# Fitting a minibinder to the UPF0122 protein BN793_00809

A surface that mixes aromatic rings, small hydrophobic side chains and charged groups poses an awkward chemical problem. A binder has to cover the oily parts while compensating the polar ones for any water it displaces. The UPF0122 protein BN793_00809, from the Terrabacteria group, presents such a site across its helices and loops.

The target sequence, possibly one domain of the protein: MDKVIYLTNLFDYYGELLTDKQQAYFKYYYFDNLTLSEIAENESVSRNAVHKQIKDAENKLMHYENVLKQYQNSTKIKEIIKDLDPKIKNKIEELL

The starting minibinder, 86 residues long: PSLSDLSPEERKEAEEEILKVLVQLFRKLGPKPKSVEEITERFKALPDEAKRSVLASAVAMLRKQEVFKGFSDEDILEAVKEVLGV

Computed backbone of the complex, before any changes:
């Protein structure tokens, strides 16, 4: 799976567990089309500091998924239930 | 240049930047896409005018990225089309 797709999907599950700064920098970089340099200028920090915060955020998201497995389990469940009665399938998907 | 002219590492970086921009654009048009396949399906389902707008926006958003230094707008457009499979 492409890294951008994977990390933004993990952010849907675990983004609120990141620090406020890490959440903001992740959103700026992945959702708001800001470069590391633009974020650094806006936040009055070095580009390297921004890069480190985003990398730490990415590593936390992957660590949470390695422990909690909410994304991979949701993916497996969607495959298992794909041919169920649509009413039951939709009700289960609401929980994922 | 094209994506095939880049080193394997540079090509991976370019493709990641393209997908990042496409996620951003489709997130504005509806729910955040959850796969590359979803992005390509939603793009192909767009009216021709909207397809052109998405491509133009993607090129404009990618122009500032370091990995595309030396790419013209036409080069970036062809790279985006390659990722979309169009």
């Amino acid at each position: 799976m492409d890294k951008v797709i994977y990390l933004t999907n993990l952010f849907d599950y675990y983004g609120e567990l990141l620090t406020d700064k890490q959440q903001a920098y992740f959103k700026y970089y992945y959702f708001d089309n800001l470069t590391l340099s633009e974020i650094a200028e806006n936040e009055s920090v070095s580009r390297n500091a921004v890069h480190k915060q985003i990398k730490d955020a990415e590593n936390k998201l992957m660590h949470y998924e390695n422990v909690l497995k909410q994304y991979q389990n949701s993916t497996k469940i969607k495959e298992i239930i794909k041919d169920l009665d649509p009413k039951i399938k939709n009700k289960i998907e609401e929980l994922l | 240049p094209s994506l095939s002219d880049l080193s394997p590492e540079e090509r991976k970086e370019a493709e990641e930047e393209i997908l990042k921009v496409l996620v951003q654009l489709f997130r504005k048009l509806g729910p955040k896409p959850k796969s590359v396949e979803e992005i390509t399906e939603r793009f192909k389902a767009l009216p021709d005018e909207a397809k052109r707008s998405v491509l133009a926006s993607a090129v404009a958003m990618l122009r500032k990225q370091e990995v595309f230094k030396g790419f013209s707008d036409e080069d970036i457009l062809e790279a985006v089309k390659e990722v979309l499979g169009v």

Structures and outcomes here are all computed, so every change in binding is a prediction and not a measurement. In each round, a script makes replacements in the best design so far, called the reference.

## Histidine in place of Gln65

What does histidine do in place of Gln65, in a binder loop? It brings a predicted gain and becomes part of the reference. The glutamine only brushes the target's Asn33 and Thr35, whereas histidine hydrogen-bonds to Asn33. Its rigid ring may hold a polar atom in a better position, though contacts also shift elsewhere: binder Leu19 meets target Val4, and binder Glu17 loses its bond to target Tyr29.

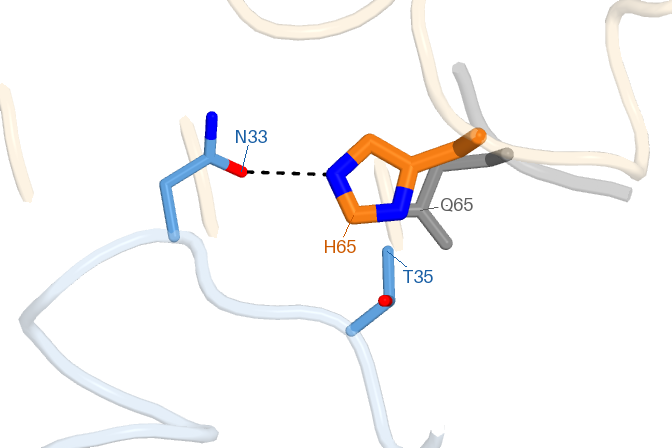
Histidine in place of Gln65 near target Asn33 and Thr35, with the old side chain gray, the new one orange and target residues blue. Here and below, any dashes link polar atoms that lie close in one sampled model; the discussion ignores those that don't recur across predictions.

## Phenylalanine in place of Ser35

How does phenylalanine fare in place of the binder's loop residue Ser35? The result is a large predicted loss. Serine grazes target Ile5, and the ring extends toward Tyr71, Thr75 and Lys78 on the target without settling against them. Binder Lys32 also leaves target Phe31, so the bulk may disturb the loop for little return.

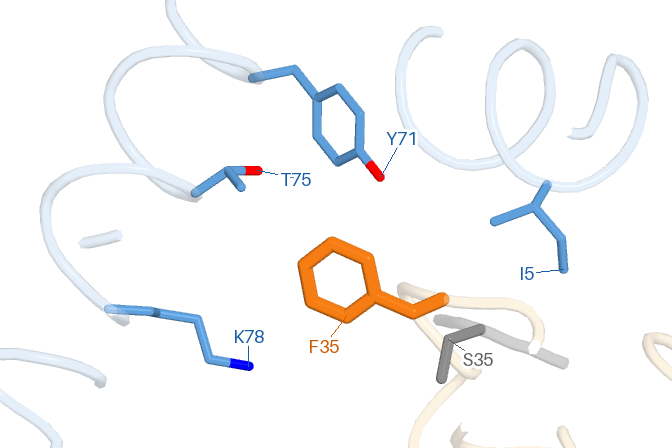
Phenylalanine in place of Ser35, with target Ile5, Tyr71, Thr75 and Lys78.

## Glutamate in place of Ser35

What about glutamate in place of Ser35? This too gives a large predicted loss. Either side chain makes only glancing contact with target Ile5, so the contacts do not explain the difference.

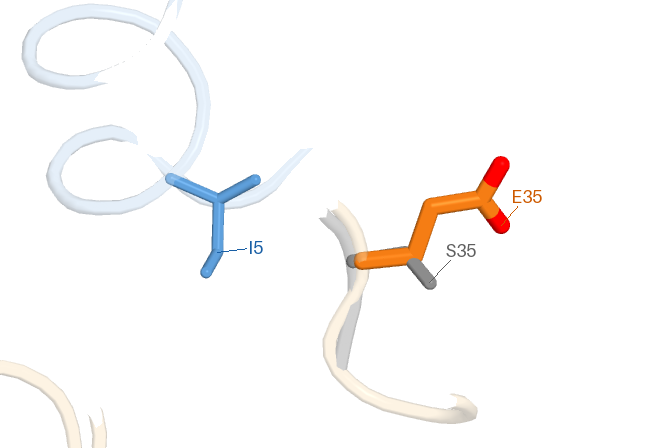
Glutamate in place of Ser35, beside target Ile5.

## Serine in place of Val36, histidine in place of Met61

What follows from serine in place of Val36 in the binder's second helix, plus histidine in place of Met61 in its third? A large loss is predicted. In the reference, valine rests against target Asp2, while methionine lies against target Asn33 and bonds to it through the backbone. The variant cannot be placed reliably on the target, and neither replacement can be blamed alone.

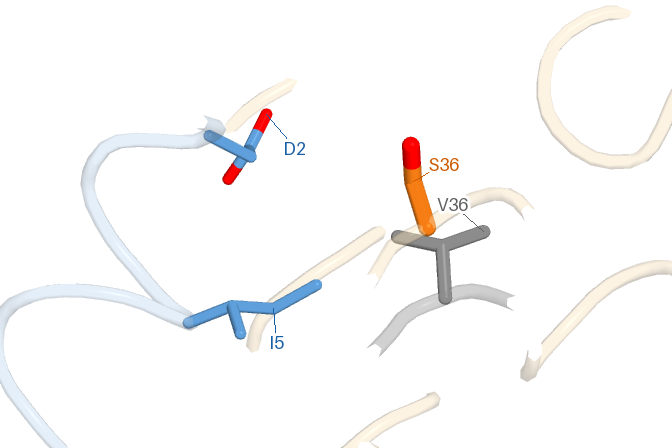
Serine in place of Val36, with target Asp2 and Ile5.

## Arginine in place of Lys20, valine in place of Arg27

How does the binder's first helix take arginine in place of Lys20 and valine in place of Arg27? The pair produces a large predicted loss. Arg20 keeps the lysine's contacts with target Val4, Tyr29 and Tyr30 and adds a hydrogen bond to Tyr29. The short Val27, however, gives up target Phe31, and binder Lys34 loses its backbone bond to target Asn9. Lost reach at position 27 is a plausible cause, but it is not tested separately.

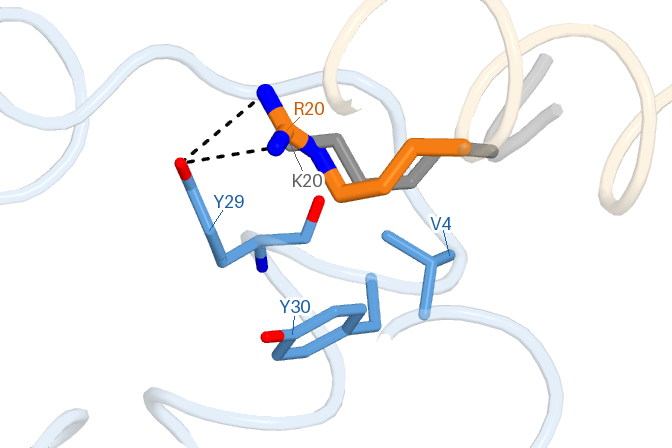
Arginine in place of Lys20, with target Val4, Tyr29 and Tyr30.

## Aspartate in place of Glu16

Does aspartate in place of Glu16, also in the first helix, make a difference? Predicted binding is about level, and the reference stays. Both acids lie against target Val4. The shorter one forms a salt bridge with target Lys3 but also approaches the negative Asp2 next to it, so attraction and repulsion may cancel.

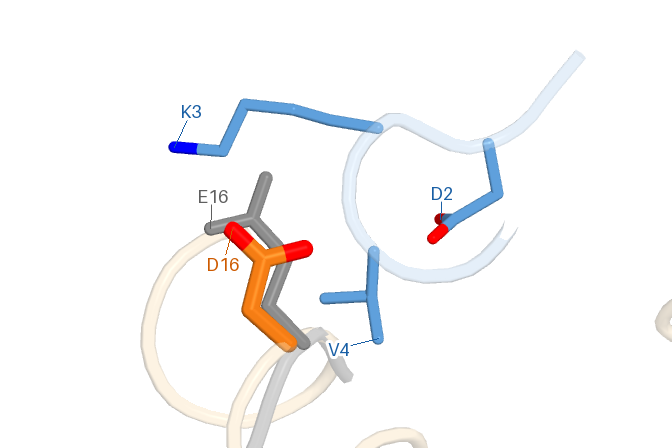
Aspartate in place of Glu16, with target Asp2, Lys3 and Val4.

## Phenylalanine in place of Ile39, tyrosine in place of Met61

What comes of phenylalanine in place of Ile39 in the second helix and tyrosine in place of Met61 in the third? Together they cause a large predicted loss. Isoleucine skims target Ile5 and methionine sits against target Asn33, but the variant has no dependable modelled arrangement to compare. Rigid rings may fit poorly at either position.

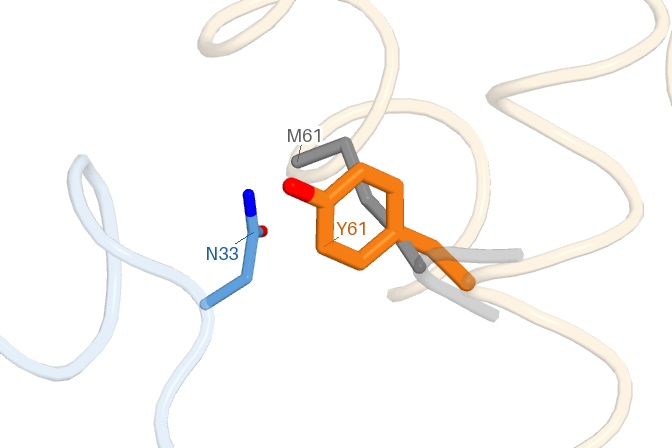
Tyrosine in place of Met61, near target Asn33.

## Tryptophan in place of Val36

How does the second helix respond to tryptophan in place of Val36? The prediction is a loss. Valine's contact with target Asp2 gives way to a faint touch on target Ile5, and binder Lys32 lets go of target Thr8 and Asn9. Despite new polar contacts nearby, the big indole seems a poorer fit than compact valine.

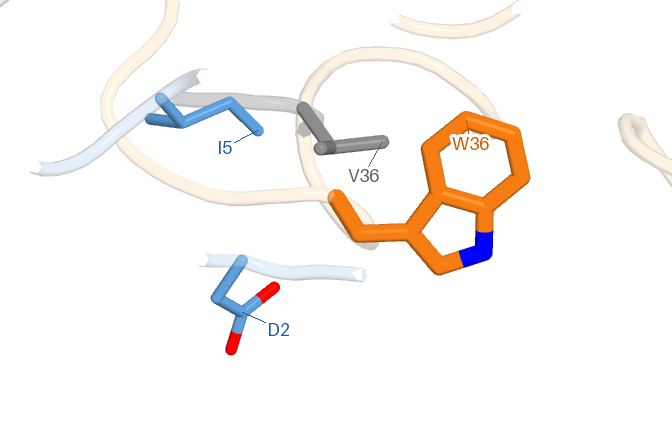
Tryptophan in place of Val36, with target Asp2 and Ile5.

## Histidine in place of Pro33

What happens with histidine in place of Pro33, in the loop after the first helix? It leads to a predicted loss. Proline hardly reaches target Asn9, while histidine hydrogen-bonds to the target's Tyr13 and Ser74 and rests against its Tyr13, Tyr71 and Lys78. Meanwhile, binder Lys20 and Gln24 lose their bonds to the target backbone at Tyr29 and Tyr30. The new contacts appear to come at the expense of more useful ones.

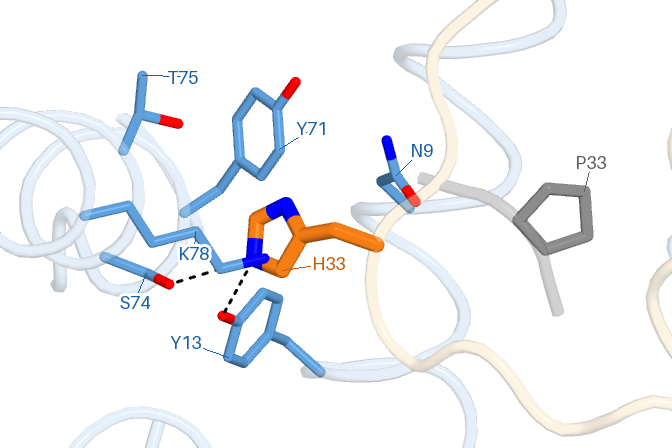
Histidine in place of Pro33, with the old binder laid onto the new pose near target Asn9, Tyr13, Tyr71, Ser74, Thr75 and Lys78.

## Methionine in place of Pro1, asparagine in place of Lys34

What is the effect of methionine in place of Pro1, at the binder's tip, with asparagine in place of the loop residue Lys34? The prediction hardly moves, and neither is kept. Position 1 has no lasting target contact in either form. Asn34 removes a positive charge near target Lys78 and hydrogen-bonds to target Asn9 and Tyr71. Binder Arg27 also engages target Thr8, Asn9 and Asp12 as binder Lys32 releases Thr8 and Asn9, perhaps an even trade.

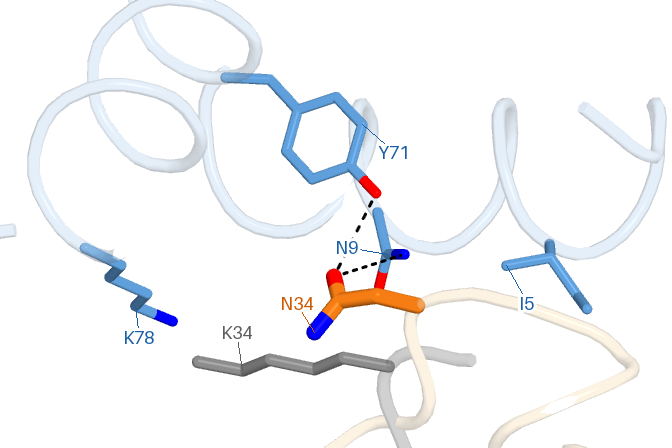
Asparagine in place of Lys34, with target Ile5, Asn9, Tyr71 and Lys78.

## Methionine in place of Lys20

How does methionine do in place of Lys20? It registers a predicted loss. Methionine still lies against target Val4, Tyr29 and Tyr30, but it has no amino group to donate a hydrogen bond to the Tyr29 backbone. This suggests that lysine's polar tip matters along with its hydrocarbon stem.

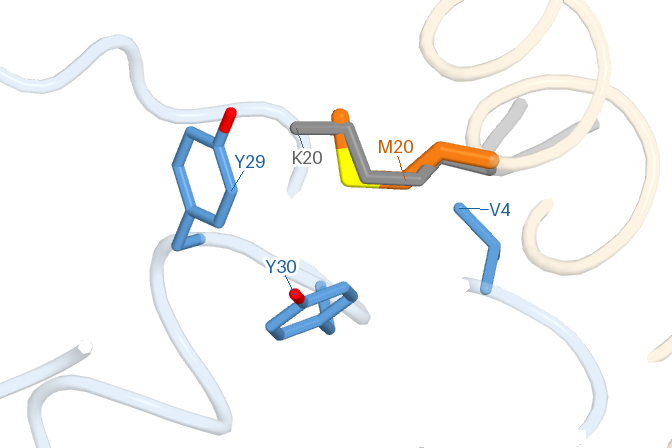
Methionine in place of Lys20, with target Val4, Tyr29 and Tyr30.

## Arginine in place of Gln24, leucine in place of Lys34

Where do arginine in place of Gln24, in the first helix, and leucine in place of Lys34 lead? They lead to a large predicted loss. Glutamine nestles against target Tyr30, Phe31 and Asn33, bonding to the backbone of Tyr30 and Asn33. Arginine exchanges all this for a bond to the Phe31 backbone and a salt bridge with target Asp32. Leu34 lacks the old backbone bond to target Asn9, so either replacement could be responsible.

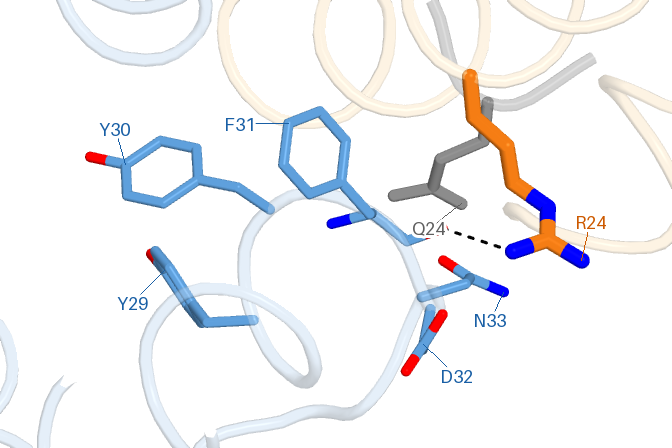
Arginine in place of Gln24, with target Tyr29, Tyr30, Phe31, Asp32 and Asn33.

## Phenylalanine in place of Lys20

And phenylalanine in place of Lys20? Here the predicted loss is large. Like methionine, it keeps contact with target Val4, Tyr29 and Tyr30 but cannot make the backbone hydrogen bond. Binder Glu16 and Leu19 also come away from Val4, so the ring may be displacing its neighbours as well.

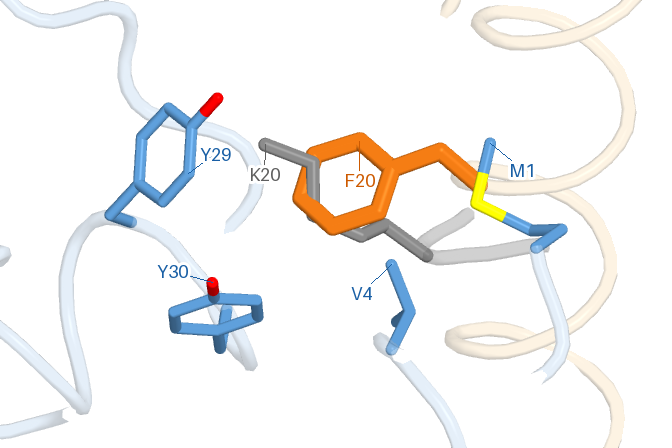
Phenylalanine in place of Lys20, with target Met1, Val4, Tyr29 and Tyr30.

## Phenylalanine in place of Glu16, serine in place of Lys34

What do phenylalanine in place of Glu16 and serine in place of Lys34 do together? They deliver a predicted gain, and both join the reference. Where glutamate rests only on target Val4, the ring spreads across Lys3, Val4, Tyr29 and Tyr30, a patch whose aliphatic and aromatic surfaces suit it.

Ser34 touches the target only lightly and removes the like charge near target Lys78. Since removing that charge brings no predicted gain in the earlier pairs, Phe16 is a tempting explanation, but no variant separates the two replacements.

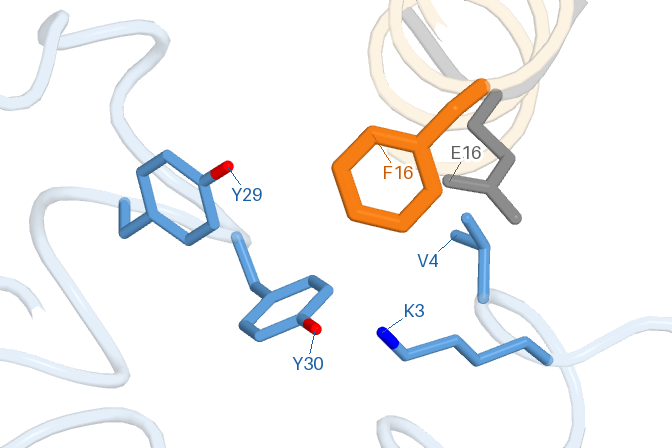
Phenylalanine in place of Glu16, with target Lys3, Val4, Tyr29 and Tyr30.

## Leucine in place of Ser35

How does this reference take leucine in place of Ser35? A large predicted loss follows. Serine sits at the edge of target Ile5, but the leucine variant's placement is too uncertain for contacts to supply a reason.

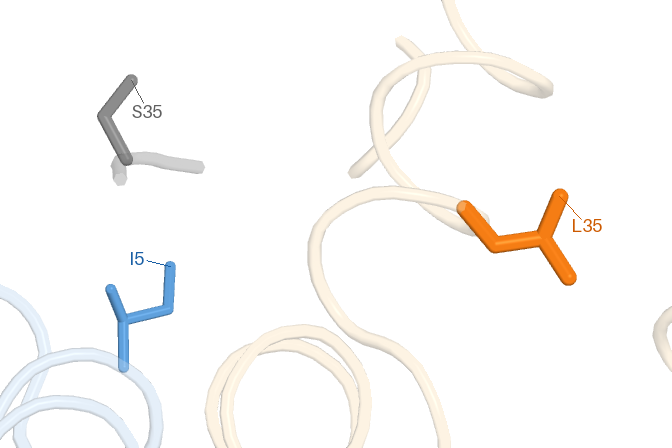
Leucine in place of Ser35 near target Ile5, with the variant laid onto the earlier design's pose.

## Lysine in place of Arg42, serine in place of Pro47

What about lysine in place of Arg42, in the second helix, with serine in place of Pro47, in a loop? Predicted binding is essentially unchanged, so the reference stands. Neither position holds a contact with the target before or after, which fits the outcome.

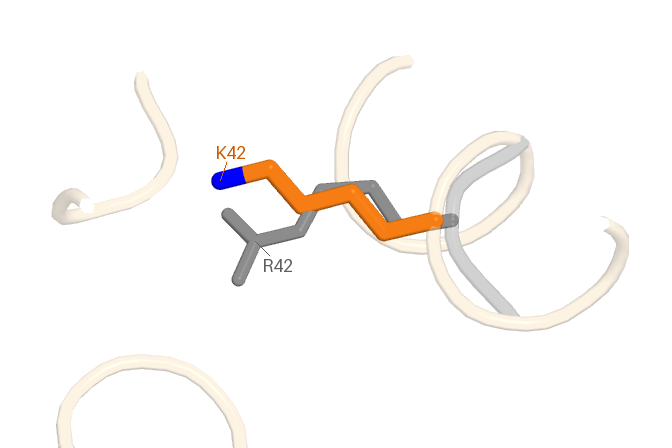
Lysine in place of Arg42, with no target residue close enough to draw.

## Glutamine in place of Lys64

What does glutamine do in place of Lys64, in the loop after the third helix? It incurs a large predicted loss. Lysine lies along target Asn33 and Glu38, bonding to the backbone of the former and forming a salt bridge with the latter. Shorter, neutral glutamine only skims them, suggesting a need for charge, reach or both.

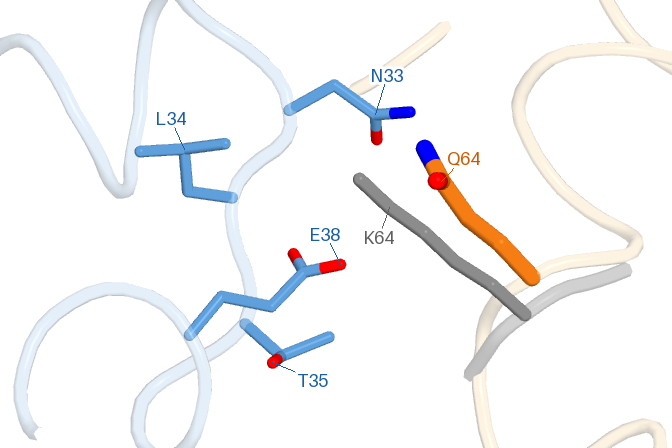
Glutamine in place of Lys64, with target Asn33, Leu34, Thr35 and Glu38.

## Lysine in place of Ser35

How does lysine fare in place of Ser35? The outcome is a large predicted loss. The light touch on target Ile5 disappears, the binder shifts, and its Arg27 loses a bond to the backbone of target Thr8. Aromatic, acidic, aliphatic and basic replacements all do poorly here, which hints that the small serine helps shape the binder's own loop.

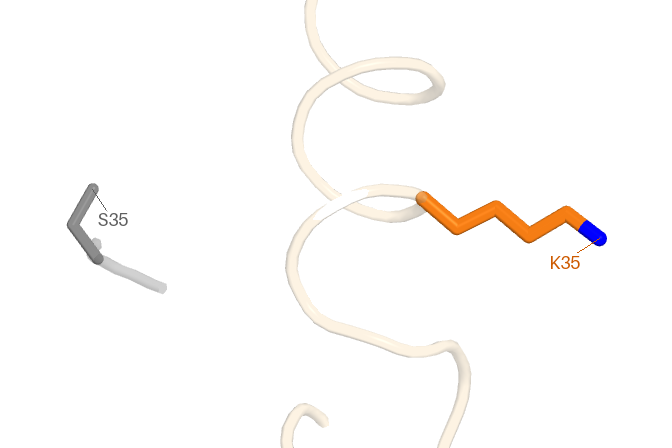
Lysine in place of Ser35, with the old binder laid onto the new pose and no target residue close enough to draw.

## Serine in place of Lys64

What happens with serine in place of Lys64? A large loss is predicted. Serine just grazes target Asn33 and Thr35, making neither the backbone bond nor the salt bridge to target Glu38. As with glutamine, a neutral polar group seems unable to stand in for lysine.

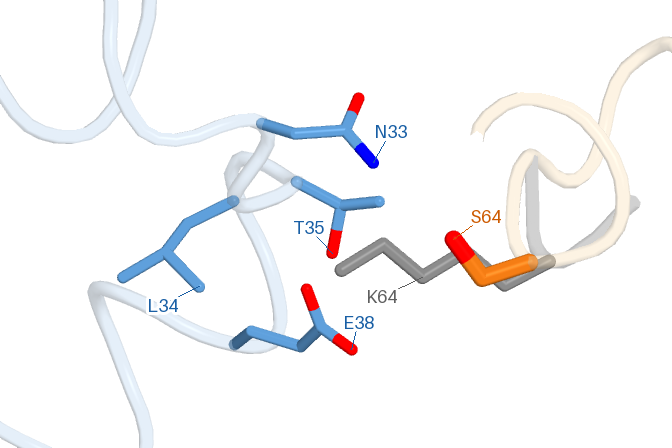
Serine in place of Lys64, with target Asn33, Leu34, Thr35 and Glu38.

## The resulting design

The best design carries histidine in place of Gln65, phenylalanine in place of Glu16 and serine in place of Lys34. It shows a large predicted gain over the start, and its interface is modelled with confidence.

Its sequence: PSLSDLSPEERKEAEFEILKVLVQLFRKLGPKPSSVEEITERFKALPDEAKRSVLASAVAMLRKHEVFKGFSDEDILEAVKEVLGV

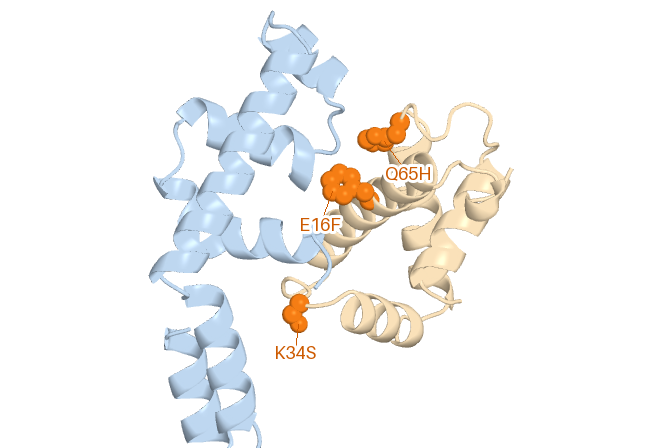
The whole final complex, with the target pale blue, the binder pale orange and side chains that differ from the start as orange spheres.

## What this target wants from a binder

The predictions favor a first helix that covers the target's Val4, Tyr29, Tyr30 and Phe31 while hydrogen-bonding to the backbone there. On the binder, that means an aromatic ring at position 16, favored in combination with Ser34, and a slender hydrogen-bond donor such as lysine at 20. Gln24 and Arg27 seem worth keeping, though each is replaced only as part of a pair. In the final model, binder Leu19 and Val23 add cover over Val4, while Arg27 and Lys32 pair with target Asp12.

Around the target's Asn33 and Glu38, the predictions favor a long, positive side chain at binder position 64 and a hydrogen-bonding histidine at 65. Flexible Met61 probably belongs there too. Near the start of the target chain, they favor keeping the binder's small Ser35 and compact Val36.

The changes to avoid, by these predictions, are larger side chains at 35, tryptophan at 36, nonpolar residues at 20 and shorter, neutral ones at 64. New loop contacts also look like a poor bargain when they cost the first helix its bonds to the target backbone.